Side-chain requirements of an antibody Fv directed at an ArnR1-like winged helix-turn-helix protein

The starting design is an antibody Fv of 223 residues, modelled against an ArnR1-like winged helix-turn-helix domain-containing protein from Myxococcota. Its VH and VL loops lie across a patch of target helices and the loops that adjoin them.

Target sequence, possibly a single domain of the protein: MNGFADTQALPLLRLIVELRDADIPSNAVYLAAVSEYDHDAIDACLALLEAEQLICWSARGEQWTPTLRGLAIALNLPSFELGKPSFASSSSVKVA

Starting design: VH: QVQLQHSGGGLEQPGGSLRISCAASGFTPNSPATSWVRQAPGKGLQWVSTIFIPVNKTHYADSVRGRFTVSRDTSKNMVYLQMNSLRVEDTALYYCVKGNPHLDFWGQGTLVTVSS VL: DIQMTQSPATLSVSPGETVTLSCRASQSIRDLVAWYRHKAGQAPMILVSGASKRASGAPARFSGSGYGTEFTLTITSLQSEDFAVYYCLQYYLKPHTFGQGTKVEVK

This is the structural model for those sequences.
Amino acid sequence: MNGFADTQALPLLRLIVELRDADIPSNAVYLAAVSEYDHDAIDACLALLEAEQLICWSARGEQWTPTLRGLAIALNLPSFELGKPSFASSSSVKVA
Amino acid sequence: QVQLQHSGGGLEQPGGSLRISCAASGFTPNSPATSWVRQAPGKGLQWVSTIFIPVNKTHYADSVRGRFTVSRDTSKNMVYLQMNSLRVEDTALYYCVKGNPHLDFWGQGTLVTVSS
Amino acid sequence: DIQMTQSPATLSVSPGETVTLSCRASQSIRDLVAWYRHKAGQAPMILVSGASKRASGAPARFSGSGYGTEFTLTITSLQSEDFAVYYCLQYYLKPHTFGQGTKVEVK
Repeated sequence: MNGFADTQALPLLRLIVELRDADIPSNAVYLAAVSEYDHDAIDACLALLEAEQLICWSARGEQWTPTLRGLAIALNLPSFELGKPSFASSSSVKVA
Repeated sequence: QVQLQHSGGGLEQPGGSLRISCAASGFTPNSPATSWVRQAPGKGLQWVSTIFIPVNKTHYADSVRGRFTVSRDTSKNMVYLQMNSLRVEDTALYYCVKGNPHLDFWGQGTLVTVSS
Repeated sequence: DIQMTQSPATLSVSPGETVTLSCRASQSIRDLVAWYRHKAGQAPMILVSGASKRASGAPARFSGSGYGTEFTLTITSLQSEDFAVYYCLQYYLKPHTFGQGTKVEVK
């Protein structure tokens, strides 16, 4: 993954959890619209989060959902903010 | 059936302020976004602003950033556009539109005229 | 910003004809295009999203296609309500931008 995915994957995970809590489906197009990330960045972030087993695809709901591990990580992250700089704490996704 | 009812509109002088609003009824509770789109006389459509209601995140076109503020009152299913520091080029028919990412349900619009 | 360029600017046609409208993006936007019909005095109506998915409530005579930078809307057997202005919208990247419109008018 490129450096953009490393710095923005955790904020995107937090956004996915926020959307889930609001009962809004998280698909790549909607995530791009809300986050202002371009679609290549969204695809890269989703691929990283899936590879780290923090999210999984729900075919029935046609959306990404957090795993239990993804939820636990996201609950320790700040709320998603538009145009926010990268996290100071990591350049990569931490897996527990 | 989704219904979008506009109010507010009217005539203002450059530098003035105006608030327009959009009341939604018949929409699902999970309609996550409302956008403002405007059409100046004789011109095409221009996206102005979007609010993502459940998460309260807002987006603005560069031409209005810092002057316009989009907000909501969830209890009344209302979305507002506060327009400050109005300019003549803000003269347009303003539509509220529900849907995301594409703009699915359009109101009939309200006219804002800015002239001295 | 992504520019959307529509052609032709105006199209003079008779009822019952089949027409194709074009929209070009200044960069690749995948299939993230919507099409709208805007009749004078009415709100715009969505016809197509995702370049080719006909919107709920849109008449079957409307179809769209395209990927990348080139997109088309085809209207078979034009009806009286189809004499209007048509807009494409890209929703790939903010700011979301419309084309300048194609006016379809009676010959």

Numbering is sequential along each chain and follows no antibody scheme. Binder residues are marked VH or VL, and unmarked residues belong to the target. At the centre of the site, VH Phe52 rests against Tyr30, Ala33 and Val34, while VH Pro101, VL Leu32 and VL Tyr91 gather around Val29. On one flank VH Lys57 forms a salt bridge with Glu18, and on the other VL Arg30 pairs with Asp40 and Asp43.

Every structure described, like every gain, loss or neutral effect, is a computational estimate rather than a measurement. Each mutant is made from the best design so far, called the incumbent, and is compared with it.

(1) The first mutant is VH Lys57→His + VL Tyr92→Arg + VL Lys94→Val. Besides pairing with Glu18, VH Lys57 hydrogen-bonds to the Phe80 backbone; VL Tyr92 lies against His39, and VL Lys94 bonds to the Ala33 backbone. Relative to the incumbent, the combination is predicted to disfavor complex formation. No reliable pose emerges, so the new contacts are unknown. Losing the lysines' polar interactions is a plausible cost, although the changes are not separated here.

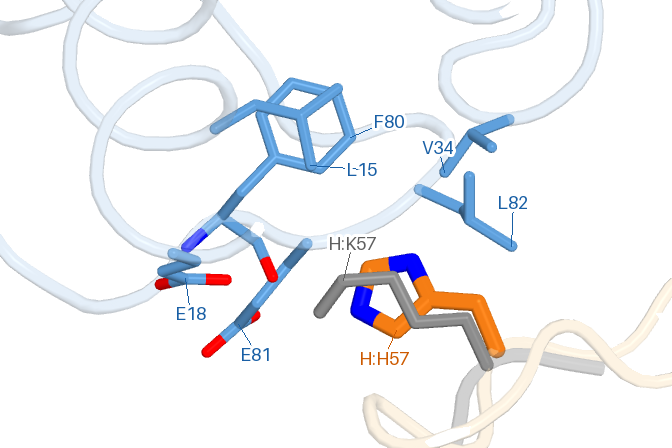
VH Lys57→His, overlaid on the earlier pose near Glu18, Val34 and Phe80, with the old side chain in gray, the new one in orange and target residues in blue. Only one of the repeated predictions is pictured each time, with dashes for its possible hydrogen bonds; the discussion ignores those that don't recur across predictions.

(2) In VH Asn30→Arg + VL Leu32→Gln + VL Tyr92→Ser, the original asparagine grazes Ala22, the leucine touches Val29 and His39, and the tyrosine also meets His39. Versus the incumbent, this mutant is predicted to bind far worse. It cannot be placed with confidence, perhaps because the polar VL replacements offer less hydrophobic surface to Val29 and His39.

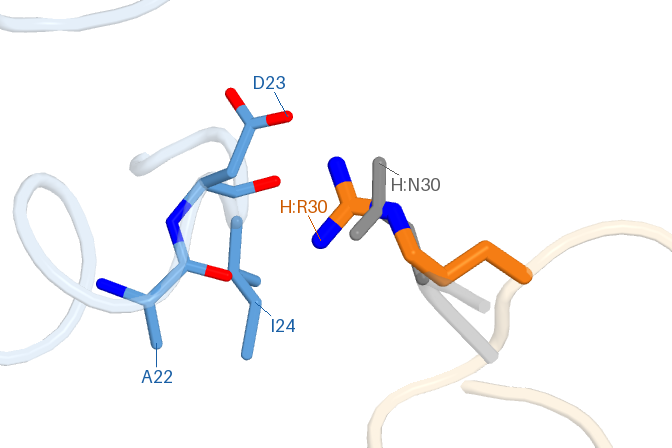
VH Asn30→Arg, overlaid on the earlier pose beside Ala22, Asp23 and Ile24.

(3) VL Tyr92→Leu alters a CDR-L3 residue that both leans on His39 and hydrogen-bonds to it through its own backbone. Here the change sharply lowers predicted binding. The model settles on no dependable pose. Since leucine keeps the same backbone groups, the loss presumably arises from the side chain, and hydrophobicity alone appears insufficient at this position.

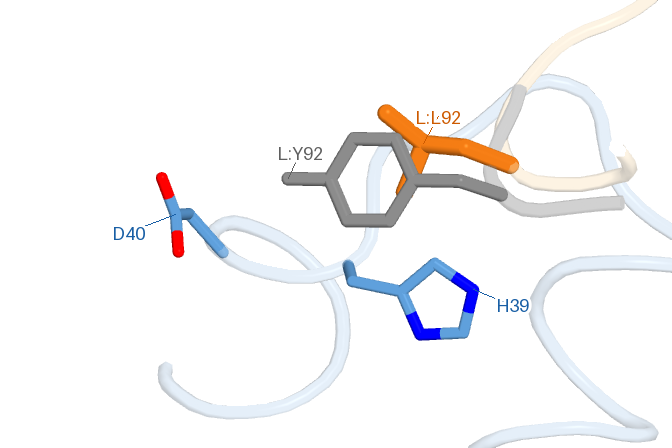
VL Tyr92→Leu, with His39 and Asp40.

(4) VH Pro54→Leu replaces a CDR-H2 proline that contacts Ile24. Relative to the incumbent, the change seems to disfavor formation of the modelled complex. Where the leucine would sit is uncertain. Its branched side chain may fit poorly here, which need not mean that proline is the only acceptable residue.

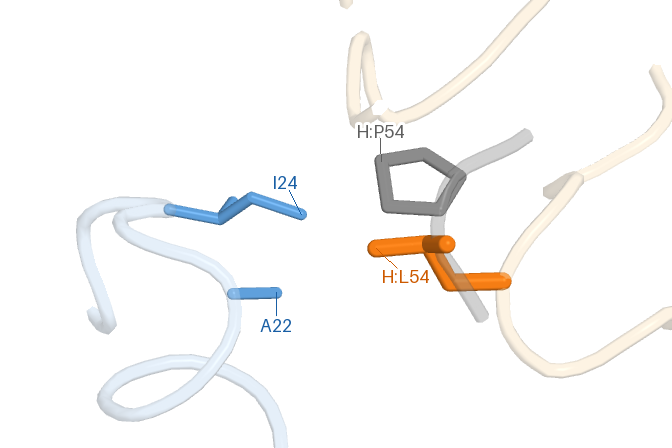
VH Pro54→Leu, with Ala22 and Ile24.

(5) VL Arg30→Ala shortens the CDR-L1 side chain that forms salt bridges with Asp40 and Asp43. Versus the incumbent, the mutant is expected to bind much worse. Although no trustworthy pose is available, alanine cannot pair with a carboxylate, which suggests that positive charge facing this acidic patch matters.

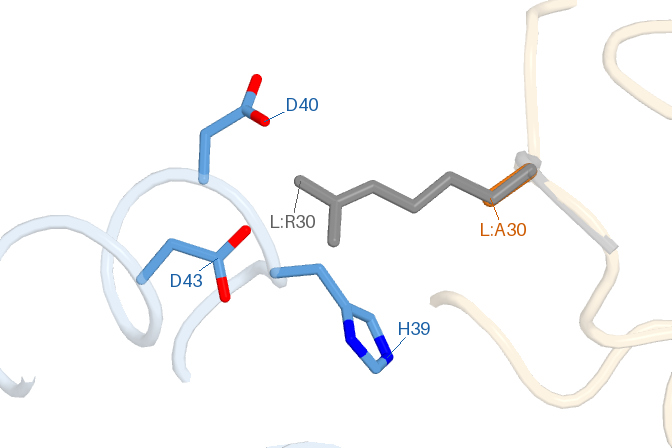
VL Arg30→Ala, overlaid on the earlier pose near His39, Asp40 and Asp43.

(6) VL Tyr92→Arg, now made alone, exchanges the aromatic neighbour of His39 for a long, positively charged side chain. Here the change lowers computed binding, though less severely than leucine does. The new contacts are unresolved. The flat guanidinium group might partly imitate a ring or benefit from nearby aspartates, yet neither replacement matches tyrosine.

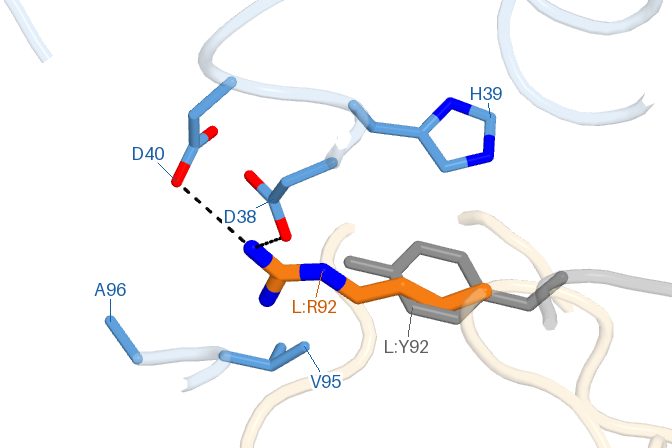
VL Tyr92→Arg, with Asp38, His39 and Asp40.

(7) VH Phe52→Pro + VL Arg30→Lys + VL Tyr92→Phe involves the ring over Tyr30, Ala33 and Val34, the partner of Asp40 and Asp43, and the neighbour of His39. Relative to the incumbent, the set is predicted to strongly disfavor complex formation. No clear binding arrangement results. Proline is the most drastic change, removing a central ring and constraining the backbone, but the conservative VL changes may also contribute.

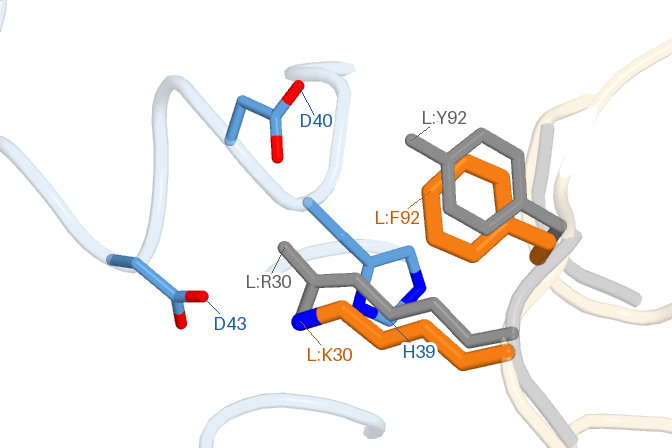
VL Tyr92→Phe + VL Arg30→Lys, overlaid on the earlier pose beside His39, Asp40 and Asp43.

(8) The next mutant is VH Val55→Asn + VH Pro101→Phe + VL Leu32→Phe. The valine only brushes Glu18 and Leu19, whereas the proline touches Val29 and the leucine spans Val29 and His39. Versus the incumbent, it is computed to bind far worse. Its pose is undetermined, so crowding by the new rings around Val29 remains a conjecture.

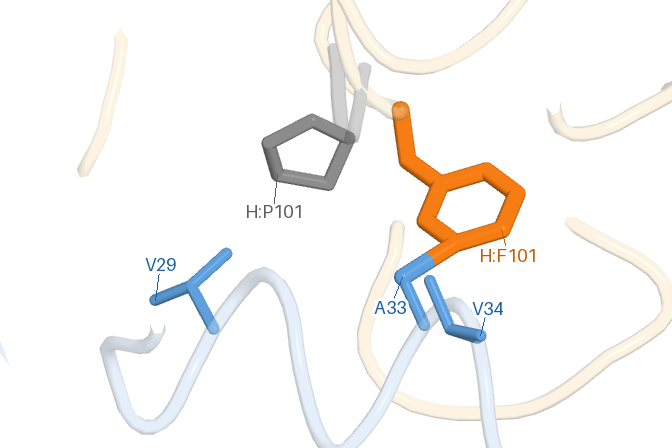
VH Pro101→Phe, with Val29, Ala33 and Val34.

(9) VH Phe52→Tyr + VL Tyr92→Phe adds a hydroxyl to the ring facing Tyr30, Ala33 and Val34 and removes one from the ring beside His39. Here the pair greatly lowers predicted binding. The Fv again lacks a convincing placement. Burying a hydroxyl on a nonpolar surface could be costly, as could losing the VL hydroxyl, but neither change is tested alone.

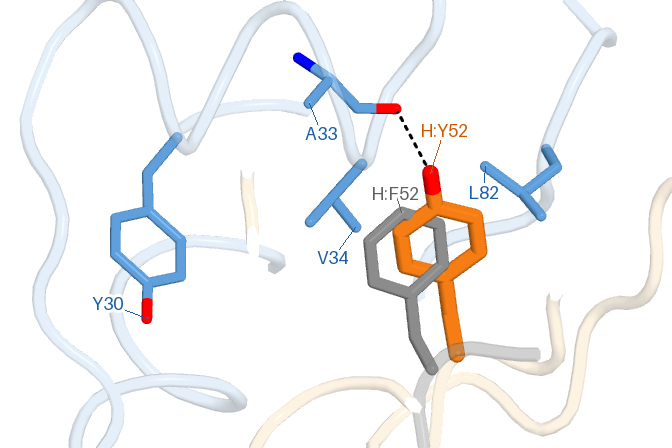
VH Phe52→Tyr, with Tyr30, Ala33, Val34 and Leu82.

(10) VH Pro32→Tyr + VH Asn100→Gly replaces a CDR-H1 proline touching Ile24 and Tyr30 and a CDR-H3 asparagine that also touches Tyr30. Relative to the incumbent, the pair is predicted to favor complex formation, and both changes are carried forward. The new tyrosine contacts Ile24, Pro25 and Tyr30, and its backbone hydrogen-bonds to Tyr30. The glycine makes no persistent contact, while VH Pro101 shifts from Val29 to Ala33. Broader coverage by the ring may account for the gain, although glycine could help by making room.

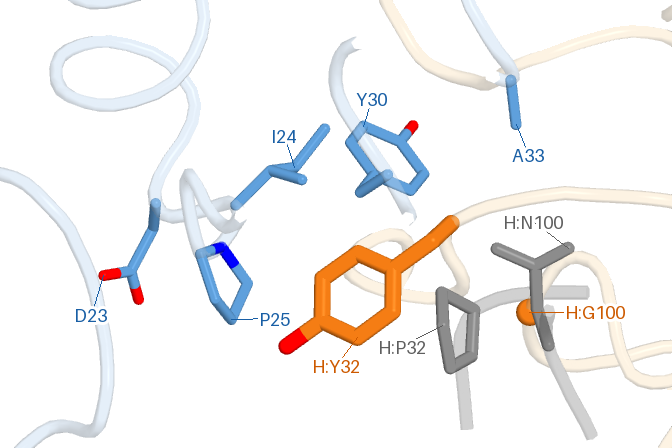
VH Pro32→Tyr + VH Asn100→Gly, with Ile24, Pro25, Tyr30 and Ala33.

(11) VH Tyr32→Asn puts a small amide in place of the ring that now covers Ile24, Pro25 and Tyr30. Versus the incumbent, the mutant is predicted to bind better, and it becomes the new incumbent. The asparagine stays against Ile24 and hydrogen-bonds to the Asp23 backbone. VH Pro101 gains Val29 and Tyr30, whereas VH Phe52 loses Tyr30 and VH Pro54 loses Ile24. A ring thus seems dispensable here, perhaps because the new bond and closer seating of CDR-H3 more than compensate.

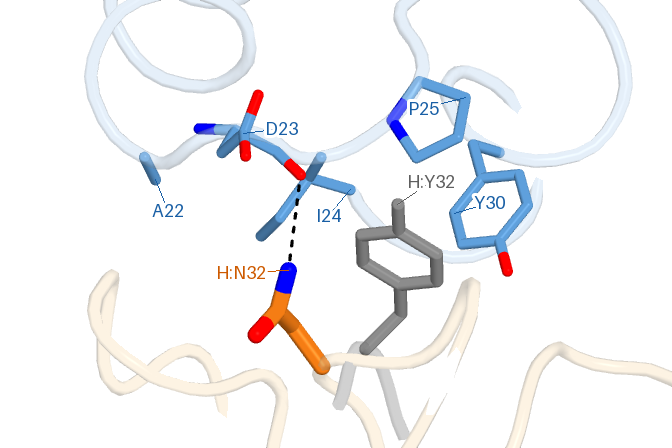
VH Tyr32→Asn, with Asp23, Ile24, Pro25 and Tyr30.

(12) VH Asn32→Tyr + VH Pro54→Lys + VL Leu32→Asp changes the asparagine at Asp23 and Ile24, the proline now beside Ala22, and the leucine against Val29 and His39. Here the combination raises predicted binding, and all three changes are kept. The tyrosine spans Asp23, Ile24, Pro25 and Tyr30, the lysine rests on Ala22, and the aspartate only skims Val29 and His39. VH Phe52 recovers Tyr30 and VL Tyr92 regains its backbone bond to His39, but the salt bridges from VH Lys57 to Glu18 and from VL Arg30 to Asp40 disappear. Because this design differs from mutant 10 only by VH Lys54 and VL Asp32, one or both presumably supply the advantage, though their own contacts do not show how.

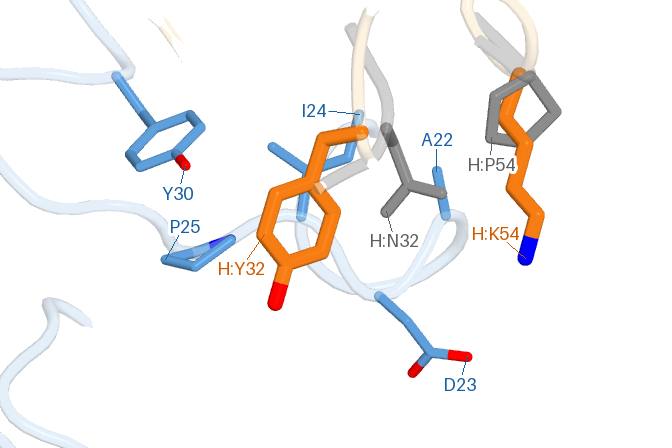
VH Asn32→Tyr + VH Pro54→Lys, with Ala22, Asp23, Ile24, Pro25 and Tyr30.

(13) In VH Phe52→Met + VH Val55→Ile + VL Tyr91→His, the original phenylalanine covers Tyr30, Ala33 and Val34, the valine now meets Ile24, and the tyrosine lies on Val29. Relative to the incumbent, these changes seem to strongly disfavor formation of the modelled complex. Methionine reaches Ile24, Tyr30 and Val34 but not Ala33, isoleucine moves to Val34, and histidine scarcely reaches Val29. New hydrogen bonds join VH Lys54 to the Ala22 backbone and VL Asp32 to His39, which VL Arg30 also touches. However, VL Tyr92 loses its bond to His39 and VH Lys57 leaves Leu82. The added polar contacts apparently cannot offset a poorer fit at the hydrophobic centre.

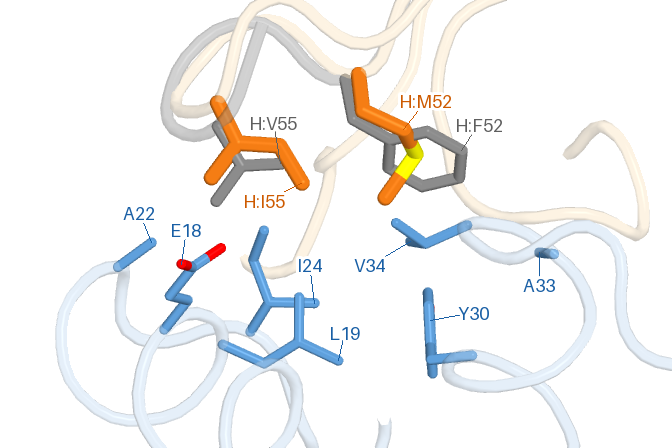
VH Val55→Ile + VH Phe52→Met, with Ile24, Tyr30, Ala33 and Val34.

(14) VL Val33→Leu enlarges a CDR-L1 residue that has no lasting contact with the target. Versus the incumbent, the mutant is predicted to bind about equally well, and valine is retained. Leucine likewise stays clear of the target, which probably explains the neutral result.

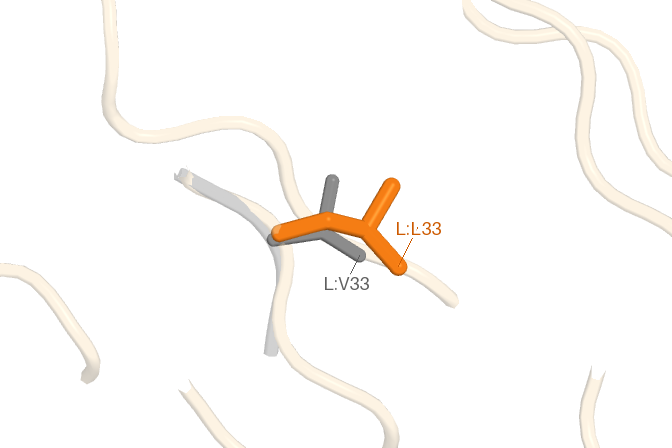
VL Val33→Leu, with no target residue near enough to be drawn.

(15) VL Lys94→Arg substitutes for a CDR-L3 lysine that now hydrogen-bonds to the backbone of Ala32, Ala33 and Ser35. Here the change lowers computed binding and is not adopted. Arginine bonds to the same residues, so the contacts do not explain the loss. A compact ammonium group may simply suit the carbonyls at this helix end better.

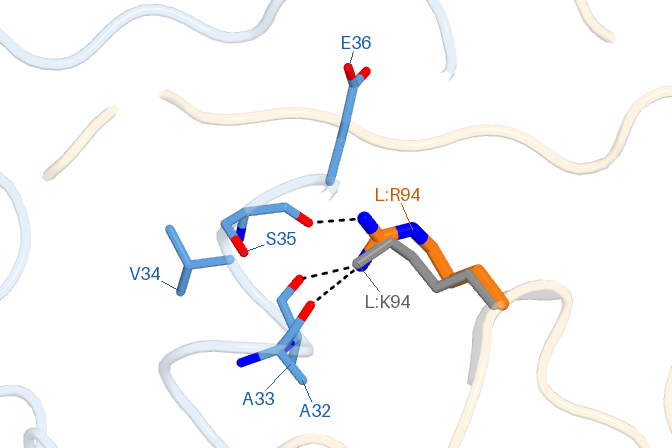
VL Lys94→Arg, with Ala32, Ala33 and Ser35.

(16) VH Lys57→Arg changes a CDR-H2 lysine that lies along Val34, Phe80 and Leu82 and bonds to the Phe80 backbone. Relative to the incumbent, the change is predicted to leave complex formation essentially unaffected, and lysine stays. Arginine keeps Val34 and forms a salt bridge with Glu18 but gives up Phe80 and Leu82. VH Val55 also gains Glu18, while VH His59 loses Leu82. The gains and losses appear to balance.

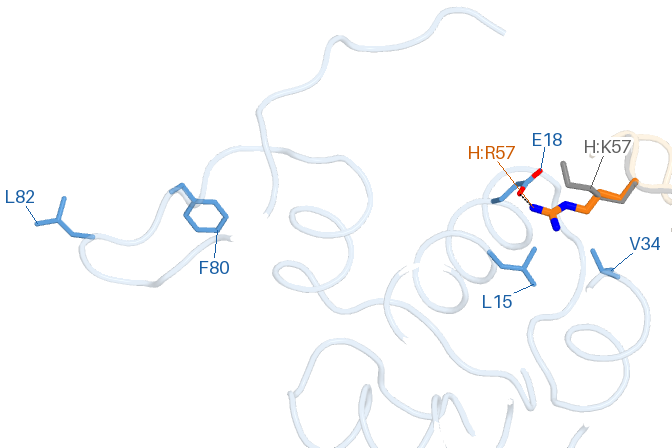
VH Lys57→Arg, with Glu18, Val34, Phe80 and Leu82.

(17) VH Pro101→Arg + VL Leu93→Val replaces the proline nestled among Val29, Tyr30 and Ala33 and the leucine beside Asp38. Versus the incumbent, the mutant is expected to bind far worse, and neither change is kept. No credible pose is obtained. A long, charged side chain is probably hard to accommodate on this largely nonpolar surface, although the shorter valine may share responsibility.

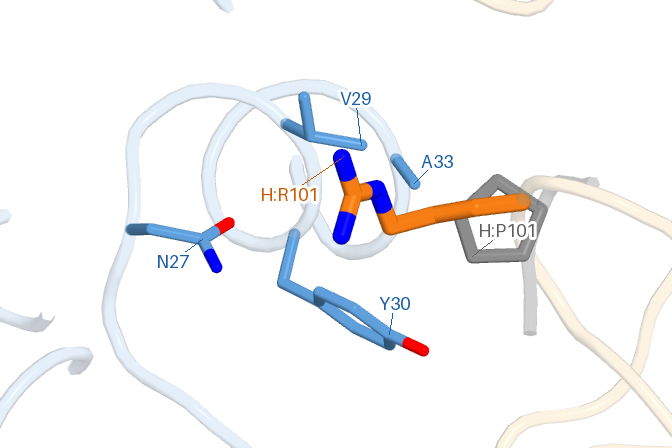
VH Pro101→Arg, overlaid on the earlier pose near Val29, Tyr30 and Ala33.

The best design overall is mutant 12, which differs from the start by VH Pro32→Tyr + VH Pro54→Lys + VH Asn100→Gly + VL Leu32→Asp. It is predicted to bind far better than the starting design, and its interface is modelled with confidence.

Final design: VH: QVQLQHSGGGLEQPGGSLRISCAASGFTPNSYATSWVRQAPGKGLQWVSTIFIKVNKTHYADSVRGRFTVSRDTSKNMVYLQMNSLRVEDTALYYCVKGGPHLDFWGQGTLVTVSS VL: DIQMTQSPATLSVSPGETVTLSCRASQSIRDDVAWYRHKAGQAPMILVSGASKRASGAPARFSGSGYGTEFTLTITSLQSEDFAVYYCLQYYLKPHTFGQGTKVEVK

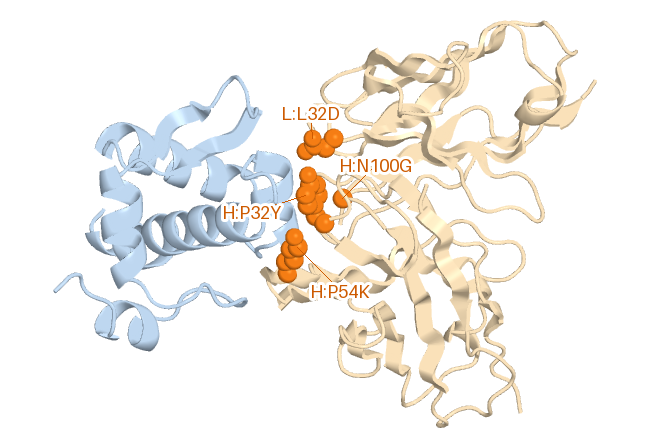
The whole final complex, with the target in pale blue, the binder in pale orange and side chains that differ from the start as orange spheres.

The predictions favor a binder that closely covers Val29, Tyr30, Ala33 and Val34, using phenylalanine at VH 52, compact proline at VH 101 and tyrosine at VL 91. Every mutant that alters one of these fares far worse, although always alongside other changes. The adjoining loop from Asp23 to Pro25 accepts either a tyrosine ring or a hydrogen-bonding asparagine at VH 32. VH Gly100, VH Lys54 and VL Asp32 belong to favorable combinations, but their individual contributions are unknown.

Around this centre, single changes support arginine at VL 30 facing the acidic patch at Asp43, tyrosine at VL 92 against His39, and lysine at VL 94 bonding to the target backbone at the helix end. VH His59 bonds to the same stretch of backbone but is never varied, and VH 57 accepts either lysine or arginine. The predictions argue against removing the charge at VL 30, replacing VL Tyr92 or placing leucine at VH 54 and, more tentatively, against adding bulk at VH 101. They also favor caution with conservative changes at the interface, which can weaken modelled binding even when the contacts look the same.